The target is a DUF5679 domain-containing protein from the unclassified Parcubacteria group.

Target sequence: MPEIEALCMTCKHDDEAQGKKNMTNVRIEESDGRYSARGDCPDCGSNMFKFMSEGDAKEFAEEAEIEIESGDDE

Starting nanobody, numbered sequentially rather than by an antibody scheme: QVQLQESGGGLVQAGGSLRVSCAASGRTVSSLHTAWFRQAPGKEREFLAAMFRGFGPNYGDSVRGRFTISRDYAKNSVDLQLDGLRPEDTAVYYCAATVDDPDSIGDDEFDYWGQGTQVTVSS

This is the structural model for those sequences.
Amino acid sequence: MPEIEALCMTCKHDDEAQGKKNMTNVRIEESDGRYSARGDCPDCGSNMFKFMSEGDAKEFAEEAEIEIESGDDE
Amino acid sequence: QVQLQESGGGLVQAGGSLRVSCAASGRTVSSLHTAWFRQAPGKEREFLAAMFRGFGPNYGDSVRGRFTISRDYAKNSVDLQLDGLRPEDTAVYYCAATVDDPDSIGDDEFDYWGQGTQVTVSS
């Protein structure tokens, strides 16, 4: 399973390496040509978010065998 | 250039609800990345919820299922609905925003902050 590393805003007081976590339950989303990964912190469960380039988003989605979803806010 | 003003805080009984609002000026709320944090005296600032431009909400685990972040385009605000309030939710609630897509999403990436609104939950 490919990995996406991001900061957890809840765990923010760790050093940079400790503050960056591999998301769980990753979804890739697109809105107006902008791409993101969304997921959950493996340590605390808080939602995590990372902007991605189009190339990285498509590469991850292909490798993980997932669809890119619409990211439009509710 | 962006100014944020929180409102809606107050005193409420445990189990009650409040809605706090963050009115933005200088830009439309739809063009901002926005977030809510809180801080109780003697404690570190805690992430509650965020809405990144073009994408839906993100929540901290401690408030997931109880708090709801949303945008109000008529008021040009980002709001946080606080349900199921407990005495430990007592804090000053802060709104934050930034314009540019940050390379890394952390609380230090928010450029603009409001003055805060006090929420006090009595037992």

All structures and binding outcomes described here are predicted by computer, and none has been measured.

The first variant carries Y59H in CDR2. Binder Tyr59 hydrogen-bonds through its backbone to target Asn47. By the score, the variant is inferior to its parent, the starting design. His59 keeps those bonds, but contacts with target Lys12, Phe51 and Asp73 disappear elsewhere. The larger tyrosine ring may help position the binder, although the local contacts do not explain the difference.

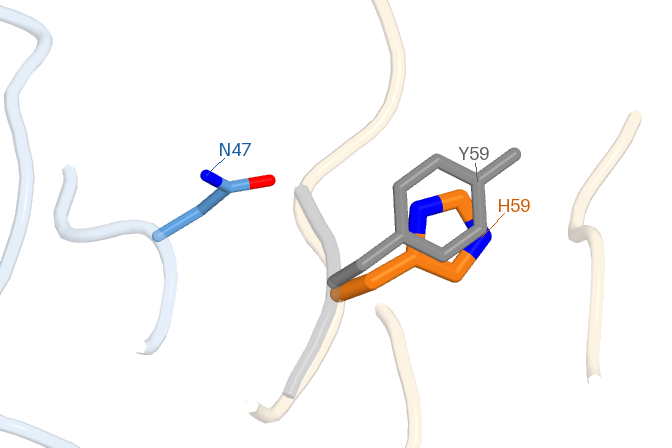
Y59H beside target Asn47, with the old side chain gray, the new one orange and target residues blue. In every panel, a dashed line is a polar contact in that particular model; the text follows the consensus of the predictions, so the two can differ.

The edit S104D lies in CDR3, where binder Ser104 only grazes target Leu7. This variant is superior by the score and becomes the parent. Asp104 rests against Leu7 and forms salt bridges with target Lys20 and Lys50, while binder Asp103 gains a backbone hydrogen bond to Lys50. A salt bridge to target Asp73 is lost. Closer packing or charge pairing could account for the gain, and this variant alone cannot separate them.

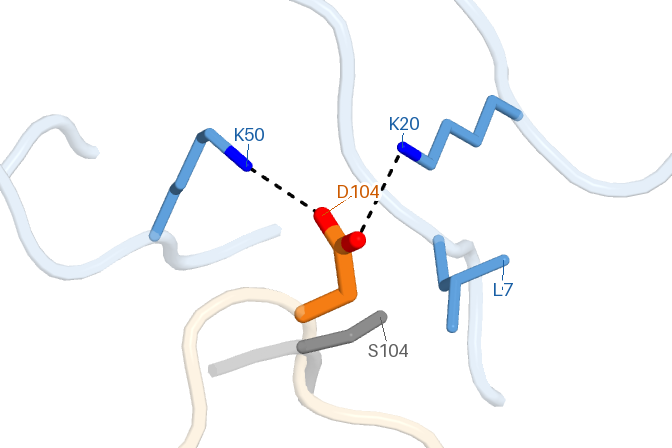
S104D with target Leu7, Lys20 and Lys50.

In CDR2, F52S replaces a ring lying against target Phe49 with a small polar group. The result is far inferior by the score. Ser52 still meets Phe49, but binder Asp104 leaves target Leu7, and backbone hydrogen bonds to target Lys12 and Lys50 are lost. New contacts elsewhere do not compensate, which suggests that nonpolar bulk here helps seat the wider interface.

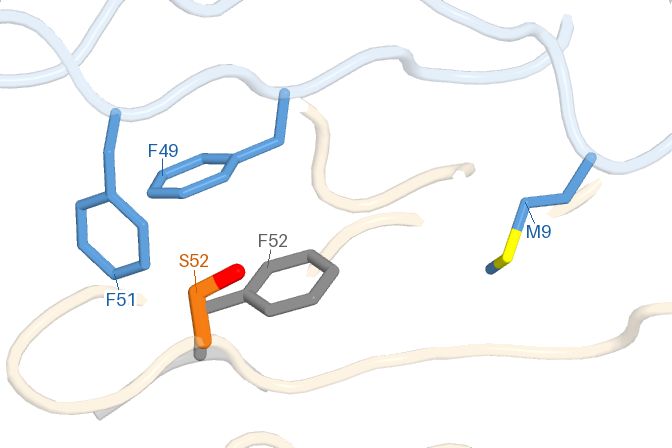
F52S with target Met9, Phe49 and Phe51.

F52M exchanges the same binder ring, next to target Phe49, for a flexible nonpolar chain. The score is essentially unchanged, and the parent keeps Phe52. Met52 touches both Phe49 and Phe51 of the target, though contacts with target Tyr35 and Lys50 drop away elsewhere. A sizeable hydrophobic side chain appears sufficient at this position, even without a ring.

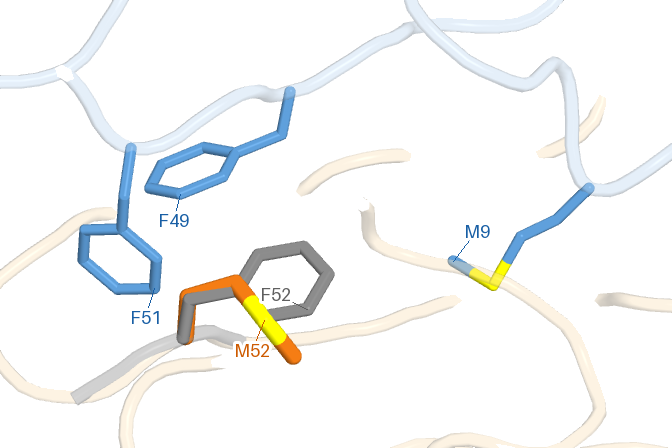
F52M near target Met9, Phe49 and Phe51.

M51Y alters the neighboring CDR2 residue, Met51, which has only marginal contact with target Glu74. Variant and parent are comparable by the score, so the edit is left behind. Tyr51 lies against Glu74 and hydrogen-bonds to it, while nearby binder residues trade contacts around target Arg38, Met48 and Phe49. Glu74 ends the target chain and may be too mobile to provide a useful anchor.

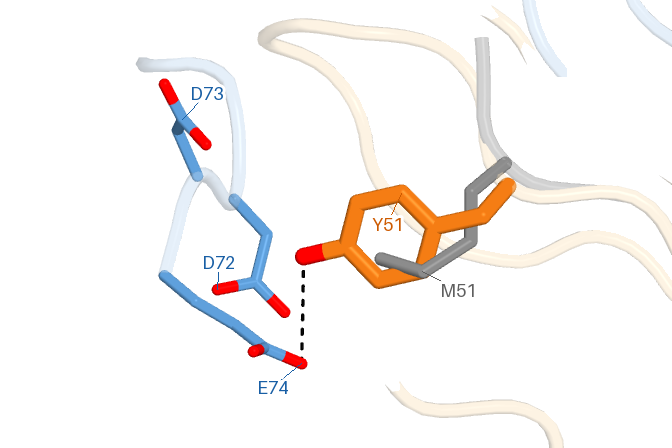
M51Y with target Asp72, Asp73 and Glu74.

F55L changes a CDR2 residue that touches target Glu29, Glu30, Ser31, Arg34, Tyr35, Ser36, Phe49, Phe51 and Gly71. By the score, leucine is greatly inferior to the parent's phenylalanine. The complex can no longer be modelled reliably, so no new contacts can be assigned. Leucine is hydrophobic, but it probably cannot cover the target's strands as a broad, flat ring does.

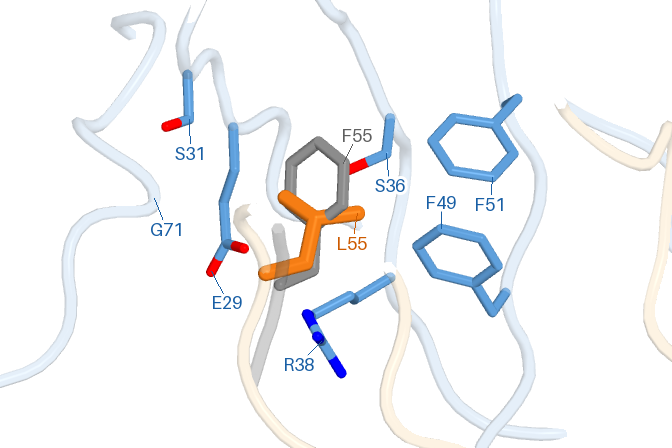
F55L among target residues including Glu29, Ser36, Phe49 and Phe51.

With F52P, proline takes the place of the binder ring beside target Phe49. This variant is inferior by the score. Pro52 retains that contact and binder Asp103 gains a backbone bond to target Phe51, but backbone bonds to target Lys12 and Arg34 are lost. Proline's compact nonpolar ring may explain why it costs less than serine yet cannot match the longer methionine.

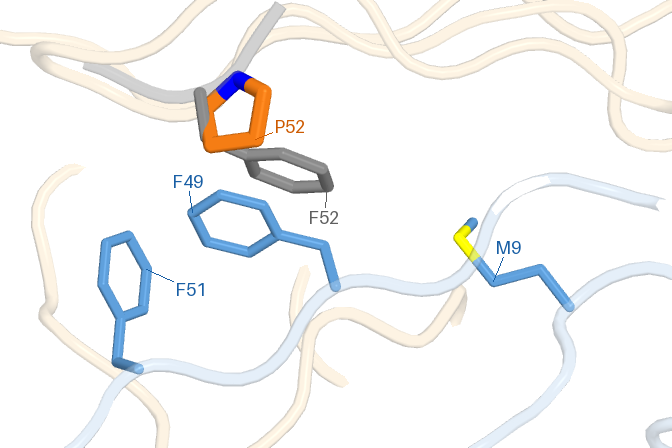
F52P beside target Met9, Phe49 and Phe51.

In CDR3, D103Y replaces an aspartate whose backbone hydrogen-bonds to target Lys50. The score shows no clear change, and Asp103 stays. Tyr103 loses the bond and merely brushes Lys50. It seems that neither this bond nor the negative charge at binder position 103 contributes much.

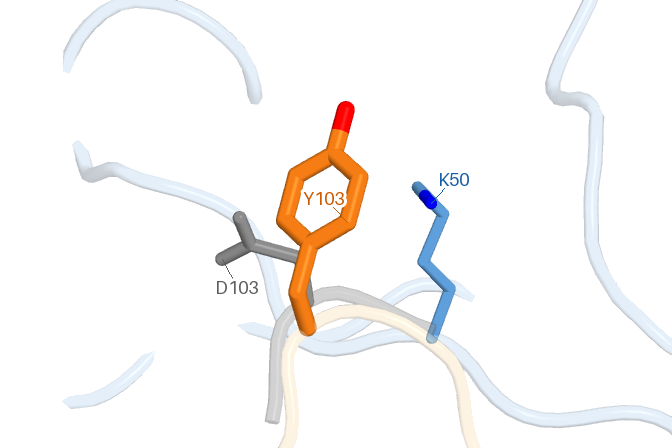
D103Y next to target Lys50.

R53E reverses a charge in CDR2. Binder Arg53 makes a backbone hydrogen bond to target Arg34, with the two positive side chains close together. The variant is level with the parent by the score and is not retained. Glu53 leans on Arg34 and forms a salt bridge, but the backbone bond is gone. The new attraction may be offset by that loss or by the cost of stripping water from the charges.

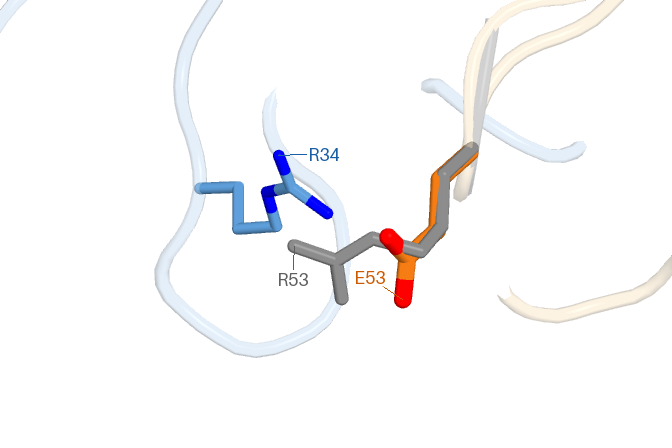
R53E beside target Arg34.

F55V puts a short, branched side chain in place of binder Phe55, which reaches from target Glu29 across to Phe49 and Phe51. The variant is far inferior by the score, and prediction gives it no dependable placement on the target. Like leucine, valine presumably offers the wrong shape and too little surface for this site.

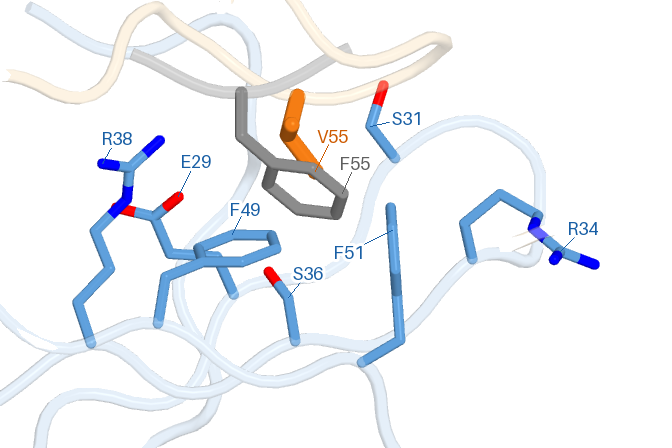
F55V with target residues including Ser31, Arg34, Phe49 and Phe51.

F55H substitutes a smaller, more polar ring for the phenylalanine resting on those same target strands. Histidine is inferior by the score. His55 hydrogen-bonds to target Glu29 and Ser36 and lies against Glu29, Phe49 and Gly71, but gives up other packing, including that with target Phe51. A flat ring seems enough to keep the binder in place, although the added hydrogen bonds apparently do not repay the lost coverage.

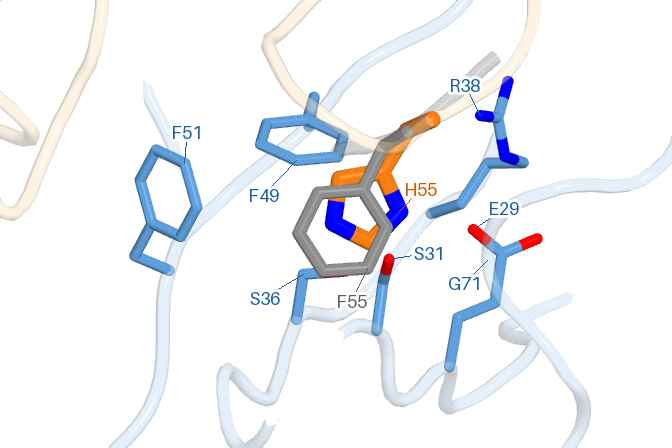
F55H with target residues including Glu29, Ser36, Phe49 and Gly71.

F55D introduces a negative charge where binder Phe55 meets target Glu29, Glu30, Phe49 and Phe51. By the score it is greatly inferior, and no trustworthy bound arrangement emerges. The likely causes are loss of the ring and the cost of placing a carboxylate among acidic and nonpolar neighbors.

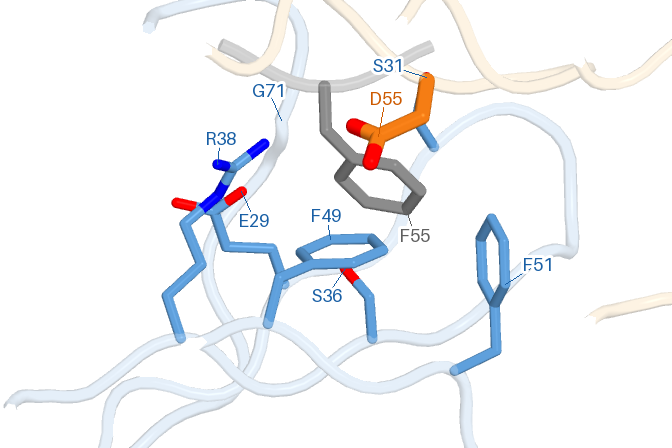
F55D among target residues including Glu29, Ser31, Phe49 and Phe51.

F55Y adds only a hydroxyl to the binder ring that contacts target Ser31, Arg34, Phe51 and their neighbors. The variant is inferior to the parent by the score. Tyr55 hydrogen-bonds to the backbone of Arg34 but loses packing against target Glu30, Arg34, Tyr35 and Phe51. The salt bridge from binder Arg64 to target Asp40 also disappears. Accommodating the hydroxyl probably shifts a closely fitted ring.

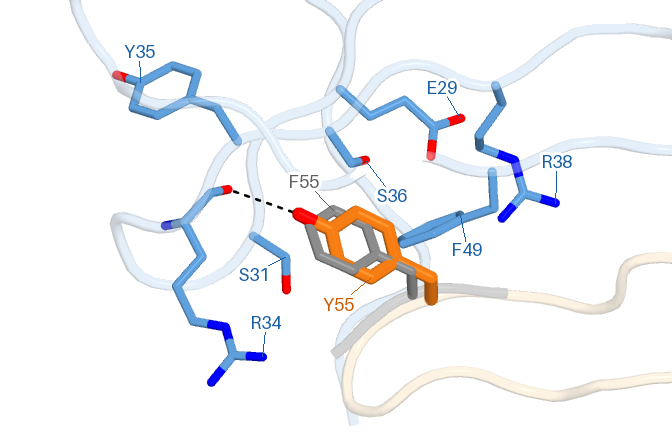
F55Y with target residues including Arg34, Tyr35, Ser36 and Phe49.

D104P removes the CDR3 aspartate that touches target Leu7 and pairs with target Lys20 and Lys50. The two designs are about equal by the score, and the parent keeps Asp104. Pro104 preserves the Leu7 contact without either salt bridge. Aspartate's advantage over serine may therefore owe more to packing than to charge, or proline's rigidity may compensate for the missing bridges.

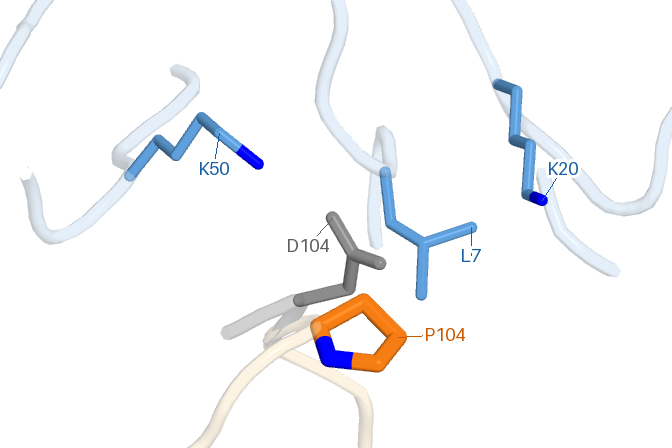
D104P with target Leu7, Lys20 and Lys50.

G56H adds a side chain to CDR2 at Gly56, whose backbone hydrogen-bonds to target Arg38. By the score this variant is superior, and it becomes the parent, now carrying G56H/S104D. His56 makes a backbone hydrogen bond to target Glu29 and nestles against Glu29, Gly71 and Asp72. Binder Gly54 also pairs its backbone with that of Asp72, and binder Phe52 and Asn58 gain contact with target Phe51 and Arg38, respectively. This broader fit plausibly outweighs the backbone bonds to Arg38 lost from binder positions 56 and 57.

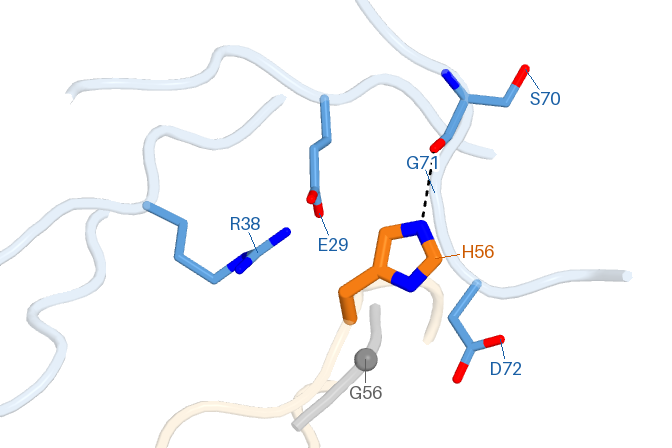
G56H with target Glu29, Arg38, Ser70, Gly71 and Asp72.

P57G changes the next CDR2 residue, a proline in only light contact with target Arg38, Asn47 and Asp72. The variant is far inferior by the score. Gly57 likewise makes little contact, but binder Phe52 leaves target Phe51, and binder Arg53 and His56 lose their backbone bonds to target Arg34 and Glu29. Proline probably holds the loop in a shape that flexible glycine cannot maintain.

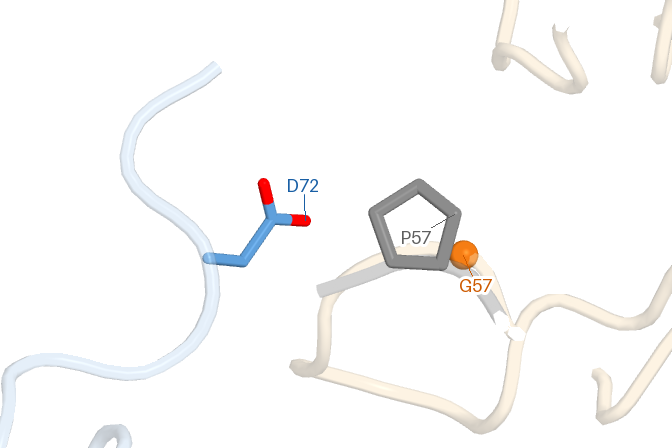
P57G near target Asp72.

H56N places an amide where binder His56 meets target Glu29, Gly71 and Asp72. The score stays much the same, and His56 is kept. Asn56 preserves the packing and backbone bond with Glu29, and adds side-chain hydrogen bonds to Glu29 and the backbone of target Ser70. Engaging Glu29, as both residues do, may matter more than having a ring.

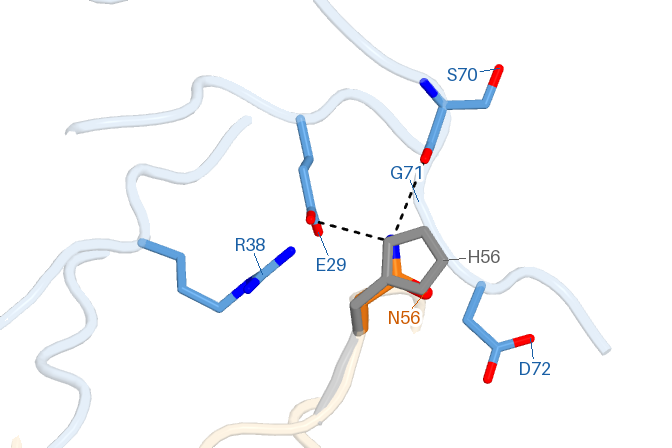
H56N with target Glu29, Arg38, Ser70, Gly71 and Asp72.

Y59L removes the aromatic ring from binder Tyr59, whose backbone pairs with target Asn47. Leucine proves far inferior by the score. Leu59 loses the hydrogen bonds and scarcely reaches Asn47, while binder His56 gives up target Glu29 for a backbone bond to target Arg38. Together with the milder penalty for histidine at position 59, this suggests that the tyrosine ring supports the alignment of CDR2.

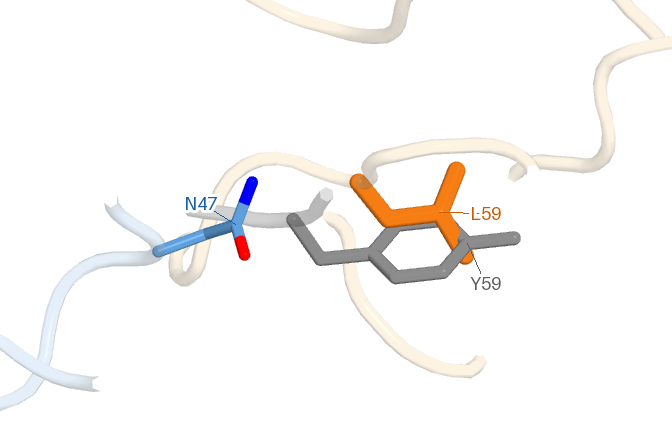
Y59L beside target Asn47.

F55L is now made in the G56H/S104D parent, where binder Phe55 still covers target Glu29 to Ser31, Arg34 to Ser36, Phe49 and Phe51. It is again greatly inferior by the score, and no reliable complex is predicted. The contacts added by binder His56 evidently cannot stand in for the neighboring ring.

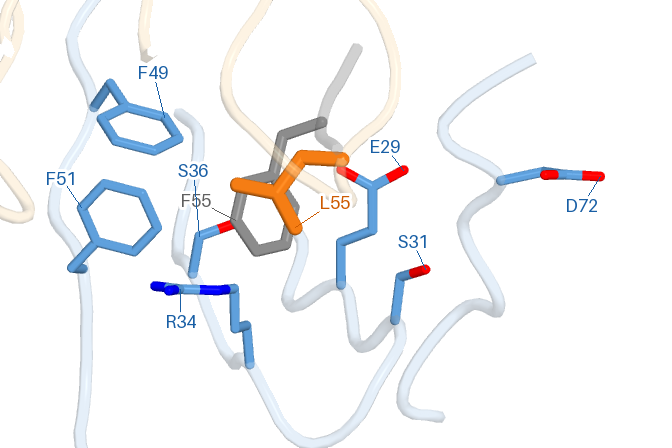
F55L with target residues including Glu29, Phe49, Phe51 and Asp72.

The best design overall is G56H/S104D, which is far superior to the starting nanobody by the score and has a confidently predicted interface.

Final sequence: QVQLQESGGGLVQAGGSLRVSCAASGRTVSSLHTAWFRQAPGKEREFLAAMFRGFHPNYGDSVRGRFTISRDYAKNSVDLQLDGLRPEDTAVYYCAATVDDPDDIGDDEFDYWGQGTQVTVSS

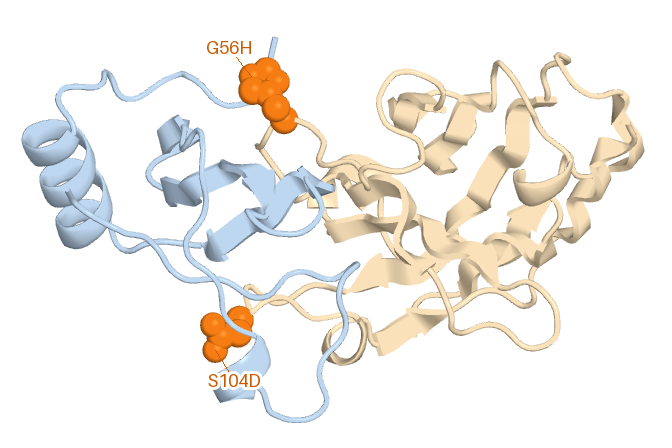
The final complex, with the target pale blue, the binder pale orange and the side chains changed by G56H/S104D as orange spheres.

The predictions favor a binder that lays a well-shaped CDR2 across the target's strands, around target Phe49 and Phe51. At binder position 55 they prefer phenylalanine: the polar rings tried are inferior, and leucine, valine and aspartate far more so. Position 52 suits a large nonpolar residue such as phenylalanine or methionine, with serine and proline to be avoided. Binder Pro57 and Tyr59 are best kept, probably because they support the loop, even though their side chains do little directly at the interface.

Around this core, the models favor histidine or asparagine over glycine at binder position 56, engaging target Glu29, and aspartate or proline over serine at binder position 104, resting against target Leu7. Binder positions 51, 53 and 103 accept the edits tried without benefit. An extra salt bridge or hydrogen bond does not by itself improve predicted binding, and it is a poor trade when it disturbs the aromatic packing at the center.